Nanobody recognition of a DUF4352 domain-containing protein

A site made largely of β-strands poses a particular chemical problem. Its nonpolar side chains lie among charged groups and backbone atoms, so a partner must cover the greasy surface without leaving the polar groups unsatisfied. The target here is a DUF4352 domain-containing protein from Actinomycetota, possibly just one domain of it, and the binder is a 125-residue nanobody. All structures and binding effects described are computed, and none has been measured.

Target sequence: MADGYSGPVRILDTNGILLTVGTVDLTPEEGGSWGGKLRVFDNTGVAGKALRVGLVIPDGPTVTAQLDPHSVDGEFAISEVFGVGPAPF

Starting nanobody: QVQLVESGGGSVQAGGSLRLSCAASGNVLRVVMMGWFRQGPGKEREGVASILVGGTVAYYTDSVKGRFTISQDNAKNTIYLQMNSLKPEDTAMYFCAGARELYRGVAPESDYDYWGRGTQVTVSS

Residues are numbered sequentially along each chain, not by an antibody scheme. In the starting model, the binder's CDR1 loop lies against target Pro8, Arg10, Val21, Pro58 and Asp59. CDR2 meets target Phe41 and Glu75, while CDR3 reaches the strands bearing Gly22, Arg39 to Phe41, and Phe76. Each mutant is made from the current lead, initially this starting design, and compared with it.

1. L102A shortens binder Leu102 in CDR3, which rests against target Gly22, Val40, Phe41 and Phe76 and makes a backbone hydrogen bond to Arg39. Should L102A be adopted, the target is predicted to be held far more weakly. The mutant finds no dependable docking position, and the edit is dropped. A methyl group probably leaves too much of this hydrophobic patch uncovered.

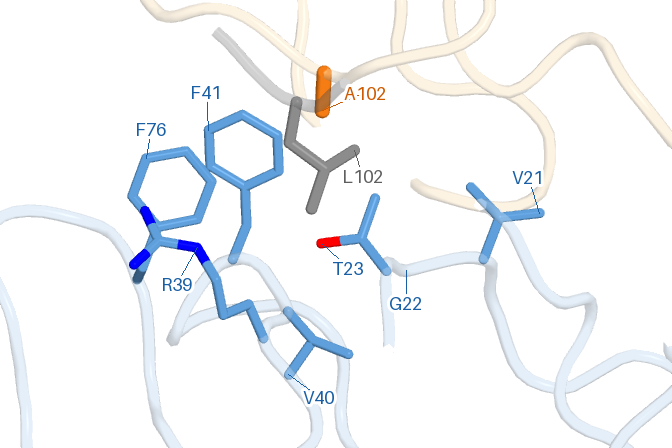
L102A beside target Gly22, Arg39, Val40, Phe41 and Phe76, with the old side chain gray, the new one orange and target residues blue. Here and below, any dashes link polar atoms that lie close in one sampled model; only those that persist from model to model count as bonds in the text.

2. V28D places a carboxylate in CDR1, where binder Val28 only grazes target Arg10. Introduce V28D and what you get is a predicted decline in binding, so valine stays. No salt bridge can be claimed, because the complex cannot be modelled with confidence. An opposite charge nearby is apparently not enough, and valine may help shape the loop.

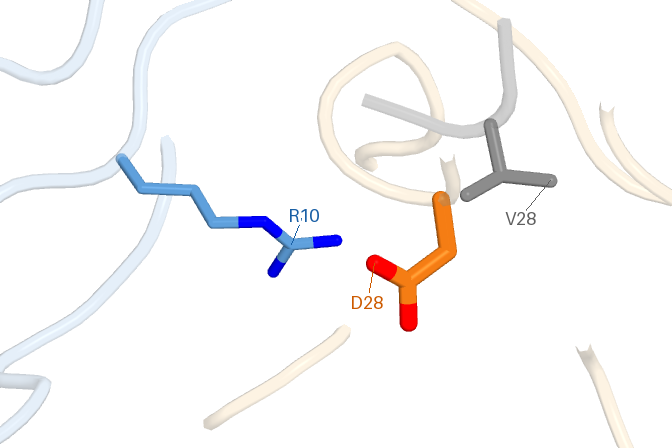
V28D near target Arg10.

3. R104L exchanges binder Arg104, which lies against target Glu75 and Phe76, for a nonpolar residue. The complex between the target and the R104L mutant is predicted to be about as tight as that of the current lead. Leucine keeps both neighbors and also reaches target Phe41, which suggests that neither the charge nor extra hydrophobic contact counts for much here. The edit is not kept.

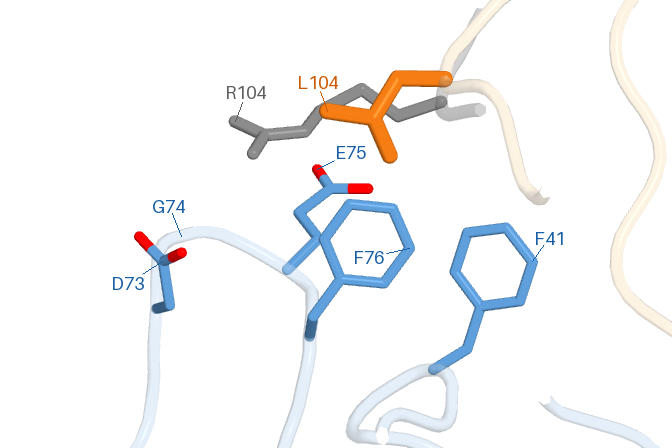
R104L beside target Phe41, Glu75 and Phe76.

4. V31D alters binder Val31 in CDR1, whose contact with the target is a backbone hydrogen bond to Arg10. After V31D, the binder likely binds much more loosely, according to the prediction, and the edit is rejected. No reliable arrangement of the complex emerges. Since the original contact uses only the main chain, the valine side chain may serve to brace the loop from within.

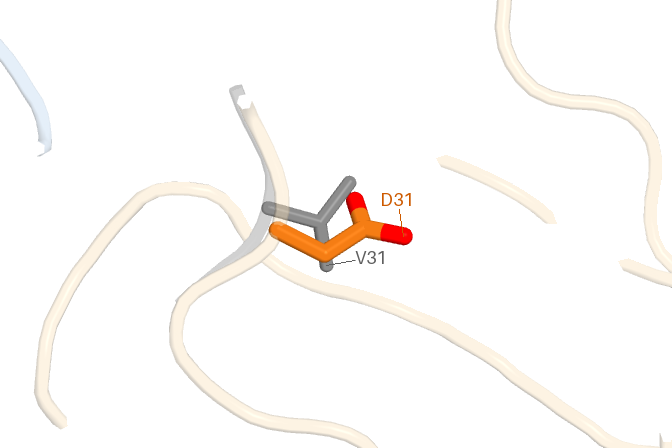
V31D, with no target residue close enough to be drawn.

5. G54L adds a side chain in CDR2, where binder Gly54 just brushes target Leu18. Should G54L be adopted, the target is expected to be held more tightly, and this mutant becomes the current lead. Leu54 settles against target Arg10, Leu18 and Val21, although binder Leu29 loses its backbone hydrogen bond to Arg10 and binder Leu102 its contact with Gly22. The new contacts need not be the cause, since simply replacing a flexible glycine may steady the loop.

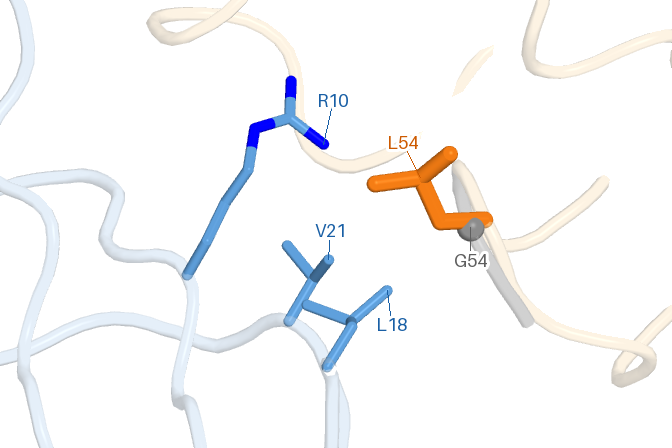
G54L beside target Arg10, Leu18 and Val21.

6. V53I lengthens binder Val53, which lightly touches target Arg10 and Val21. Introduce V53I and the computed result is a decline in binding, so valine is retained. Isoleucine stays just as marginal, while binder Leu29 recovers its hydrogen bond to target Arg10 and binder Leu52 meets target Val21. These contacts do not explain the loss.

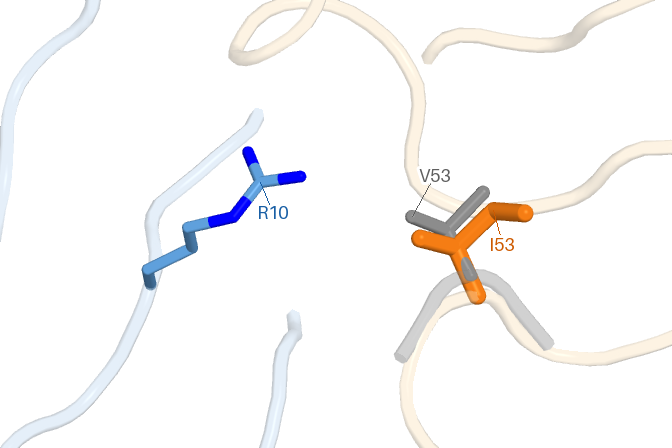
V53I near target Arg10.

7. L54F puts an aromatic ring in place of binder Leu54, which sits against target Arg10, Leu18 and Val21. The complex with the L54F mutant is predicted to be about as tight as that of the current lead. The ring touches the same residues, and binder Leu52 gains contact with target Val21. There seems to be room for bulk but no reward for it, and Leu54 is carried forward.

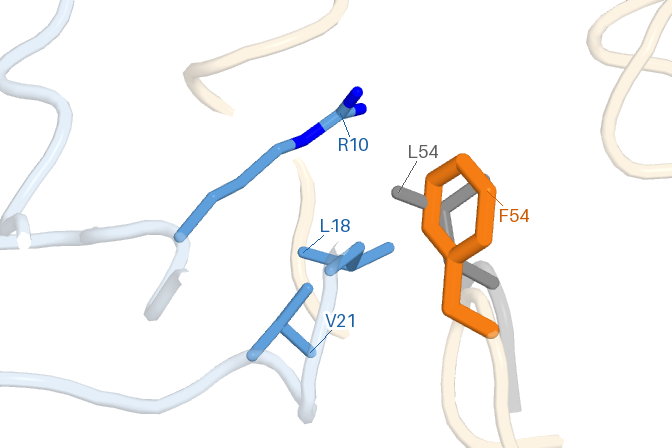
L54F beside target Arg10, Leu18 and Val21.

8. L102G removes the side chain of binder Leu102, which in the current lead covers target Val40, Phe41 and Phe76. After L102G, the binder is expected to bind far more loosely, and the edit is discarded. As with alanine, the model cannot place the nanobody with any certainty. The patch presumably needs filling, and glycine may also slacken CDR3.

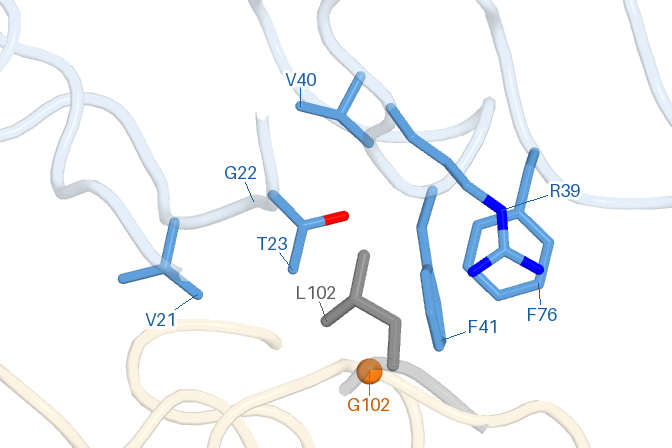
L102G beside target Val40, Phe41 and Phe76.

9. V32M substitutes a longer, flexible chain for binder Val32, which nestles against target Pro8 and Val21. Should V32M be adopted, the target is predicted to be held much more weakly, so Val32 remains. No trustworthy binding geometry results. Both residues are hydrophobic, which points to shape: methionine probably overfills a space suited to a short, branched group.

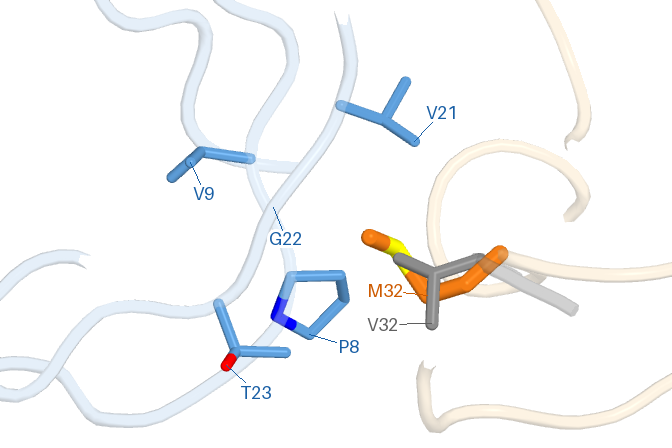
V32M beside target Pro8, Val9, Val21, Gly22 and Thr23.

10. R104S trims binder Arg104, now lying against target Glu75, to a small polar residue. Introduce R104S and what you get is a predicted improvement in binding, and the edit joins G54L in the current lead. Serine only skims target Glu75 and Phe76, while binder Tyr59 gains side-chain contact with Glu75. Since leucine brought no benefit here, small size may be what helps, perhaps by letting the tyrosine settle closer.

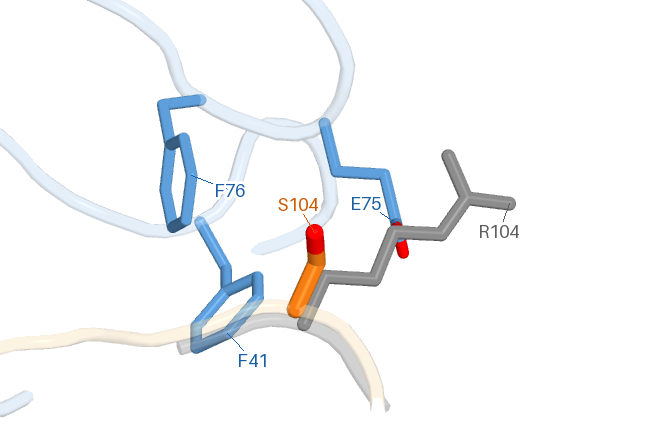
R104S beside target Phe41, Glu75 and Phe76.

11. V31G strips the side chain from binder Val31, whose backbone is hydrogen-bonded to target Arg10. The complex with the V31G mutant is computed to be far weaker than that of the current lead, and valine stays. Gly31 makes no lasting target contact, and binder Leu29 slips off target Arg10 and Pro58. Binder Val32 now reaches target Thr23 and binder Ser104 hydrogen-bonds to target Glu75, but these do not compensate. Together with V31D, this suggests that valine holds CDR1 in shape.

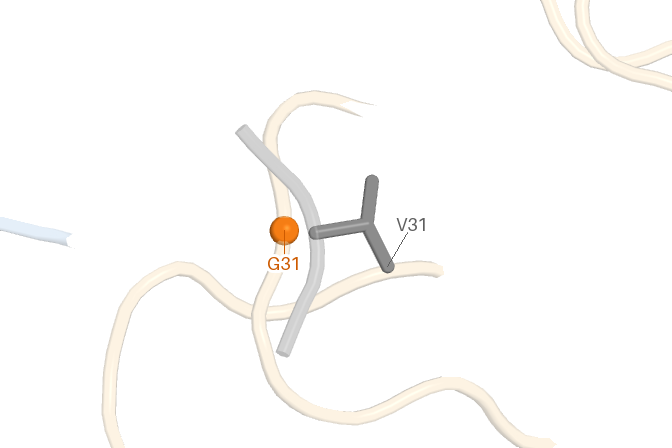
V31G, with no target residue near enough to be shown.

12. L29F enlarges binder Leu29, which leans on target Arg10 and Pro58 and, in the current lead, again makes a backbone hydrogen bond to Arg10. After L29F, the binder is predicted to bind more loosely, and the edit is set aside. The ring keeps both neighbors and adds target Val56, but the hydrogen bond disappears. Accommodating it may push the backbone out of position.

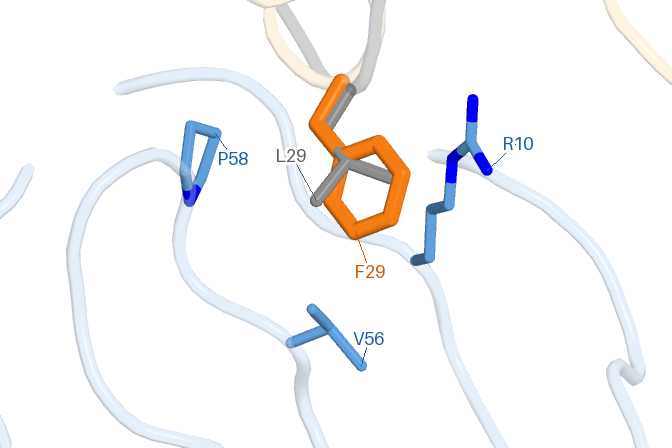
L29F beside target Arg10, Val56 and Pro58.

13. V28H brings an imidazole to binder position 28, where valine's backbone now hydrogen-bonds to target Arg10. Should V28H be adopted, the target is expected to be held far more weakly, so it is not taken up. Histidine loses the bond and scarcely reaches Arg10. With aspartate also unfavorable, a compact nonpolar residue may best position this stretch of backbone.

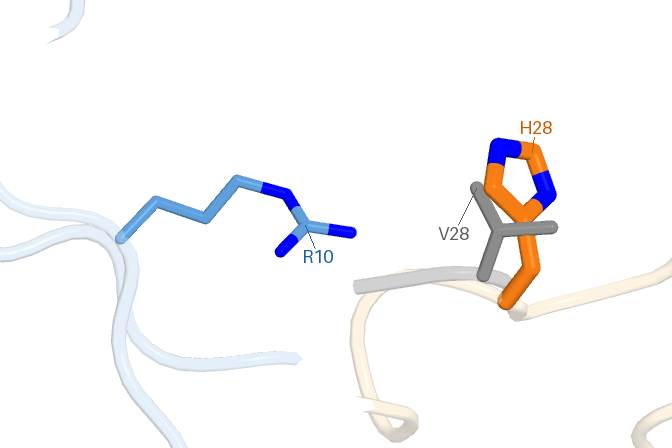
V28H near target Arg10.

14. R30P replaces binder Arg30, which forms a salt bridge with target Asp59. Introduce R30P and the prediction is an improvement in binding, so the current lead becomes R30P+G54L+R104S. The salt bridge is gone, Pro30 rests on target Pro58, and binder Leu54 loses touch with target Val21. Nonpolar contact with Pro58 may be worth more than an ion pair that competes with water.

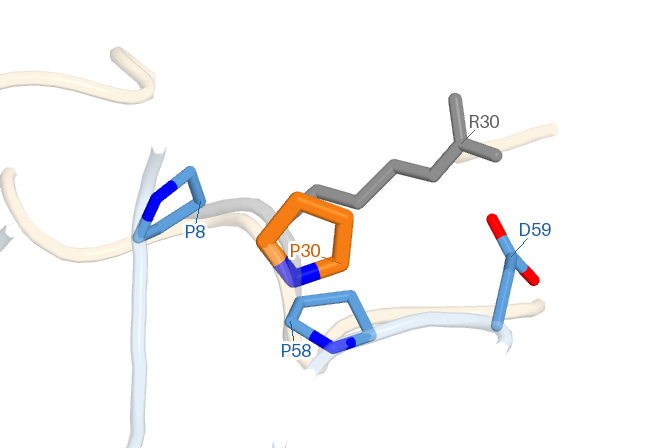
R30P beside target Pro8, Pro58 and Asp59.

15. Y59K changes binder Tyr59 in CDR2, which lies against target Phe41 and Glu75 and hydrogen-bonds to the latter. The complex with the Y59K mutant is modelled as about as tight as that of the current lead. Lysine gives up the ring's contacts and forms a salt bridge with target Glu75, apparently an even trade. Tyrosine is kept.

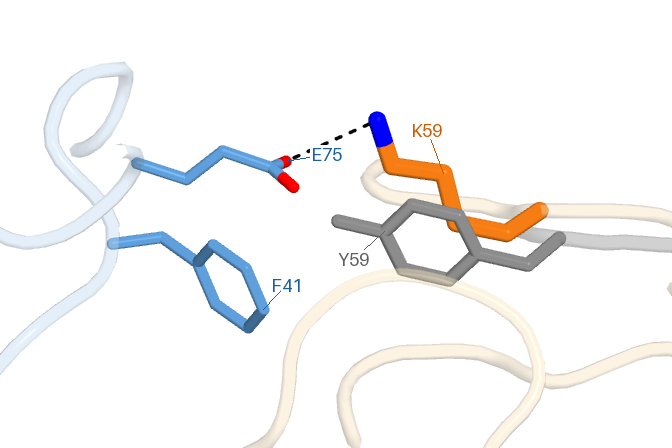
Y59K beside target Phe41 and Glu75.

16. L102F enlarges binder Leu102, which sits among target Arg39, Val40, Phe41 and Phe76 with its backbone hydrogen-bonded to Arg39. After L102F, the binder is predicted to bind far more loosely, and leucine is retained. The mutant has no convincing docked structure. Given the alanine and glycine results, this site seems to select for size and shape, with a flat ring fitting poorly despite its aromatic neighbors.

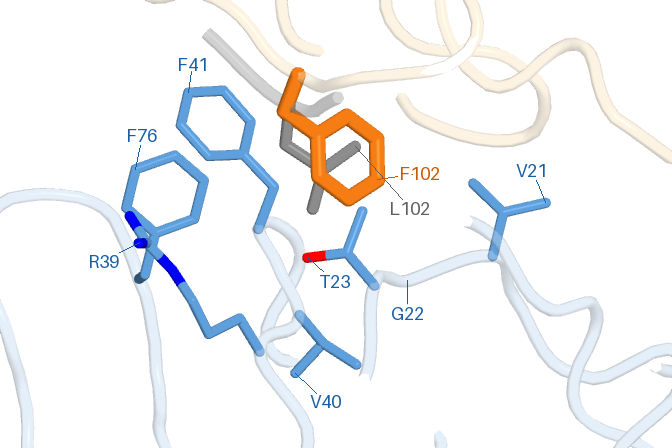
L102F beside target Arg39, Val40, Phe41 and Phe76.

17. P30L opens the ring of binder Pro30, which rests on target Pro58, into a branched chain. Should P30L be adopted, the target is predicted to be held about equally tightly, and proline stays. Leucine also meets target Pro58, and binder Leu54 regains target Val21. Shared nonpolar character therefore seems a better account of this position than proline's rigidity.

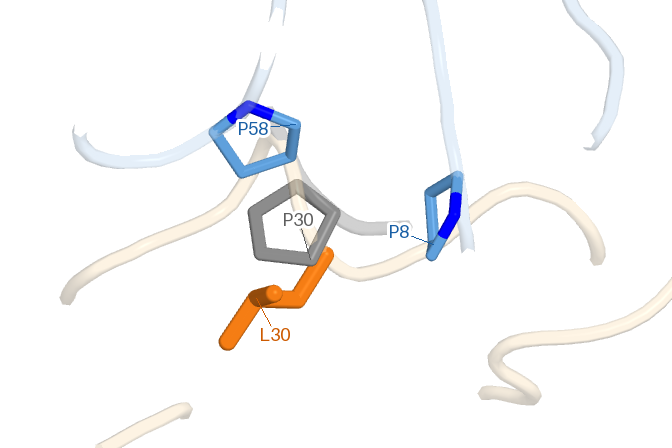
P30L beside target Pro8 and Pro58.

18. L54A shortens binder Leu54, which in the current lead contacts only target Leu18. Introduce L54A and what you get is a computed improvement in binding, and the edit is kept. Alanine hardly reaches Leu18, but binder Val28 gains a backbone hydrogen bond to target Arg10, binder Leu29 meets target Val56, and binder Val53 meets target Val21. A methyl group may restrain the backbone more than glycine does while leaving neighbors more room than leucine or phenylalanine.

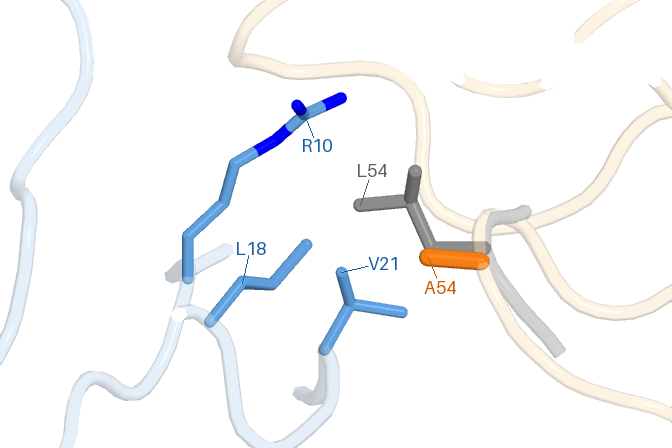
L54A beside target Arg10, Leu18 and Val21.

The best design overall is this mutant, R30P+G54A+R104S relative to the start. It is predicted to bind far better than the starting nanobody, and its interface is modelled with confidence.

Final nanobody: QVQLVESGGGSVQAGGSLRLSCAASGNVLPVVMMGWFRQGPGKEREGVASILVAGTVAYYTDSVKGRFTISQDNAKNTIYLQMNSLKPEDTAMYFCAGARELYSGVAPESDYDYWGRGTQVTVSS

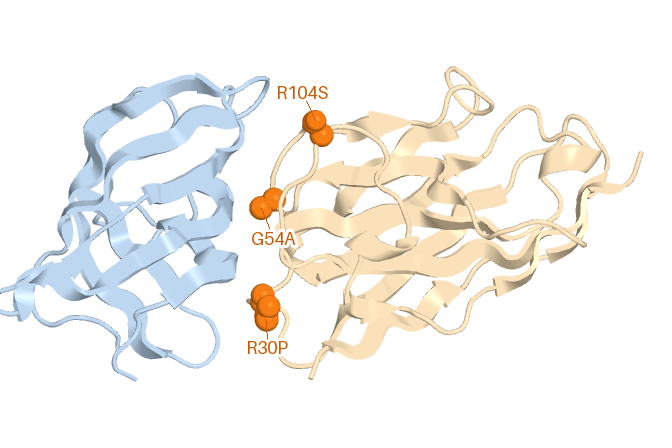
The whole final complex, with the target pale blue, the binder pale orange and the side chains that differ from the start as orange spheres.

The predictions favor a binder that fits this target closely with modestly sized nonpolar side chains. In CDR3, they call for leucine at binder position 102, covering target Gly22, Val40, Phe41 and Phe76 while its backbone bonds to Arg39. In CDR1, they favor Val32 against target Pro8 and Val21, Leu29 against target Arg10, Val56 and Pro58, and proline or leucine at position 30 on Pro58. Binder Val28 offers its backbone to target Arg10, and Val31 probably supports the loop. Binder Met33, Leu52 and Val57 on target Phe41, and binder Glu101 paired with target Arg39, also persist in the interface but are untested.

Elsewhere the predictions favor small residues, with alanine at binder position 54, serine at 104 and valine over isoleucine at 53, while tyrosine or lysine at 59 can serve target Glu75. They argue against shrinking or enlarging binder Leu102, adding bulk at 29 or 32, placing aspartate or histidine at 28, and placing aspartate or glycine at 31. An added contact or salt bridge is no assurance of tighter predicted binding, and it should not come at the expense of backbone bonding to target Arg10.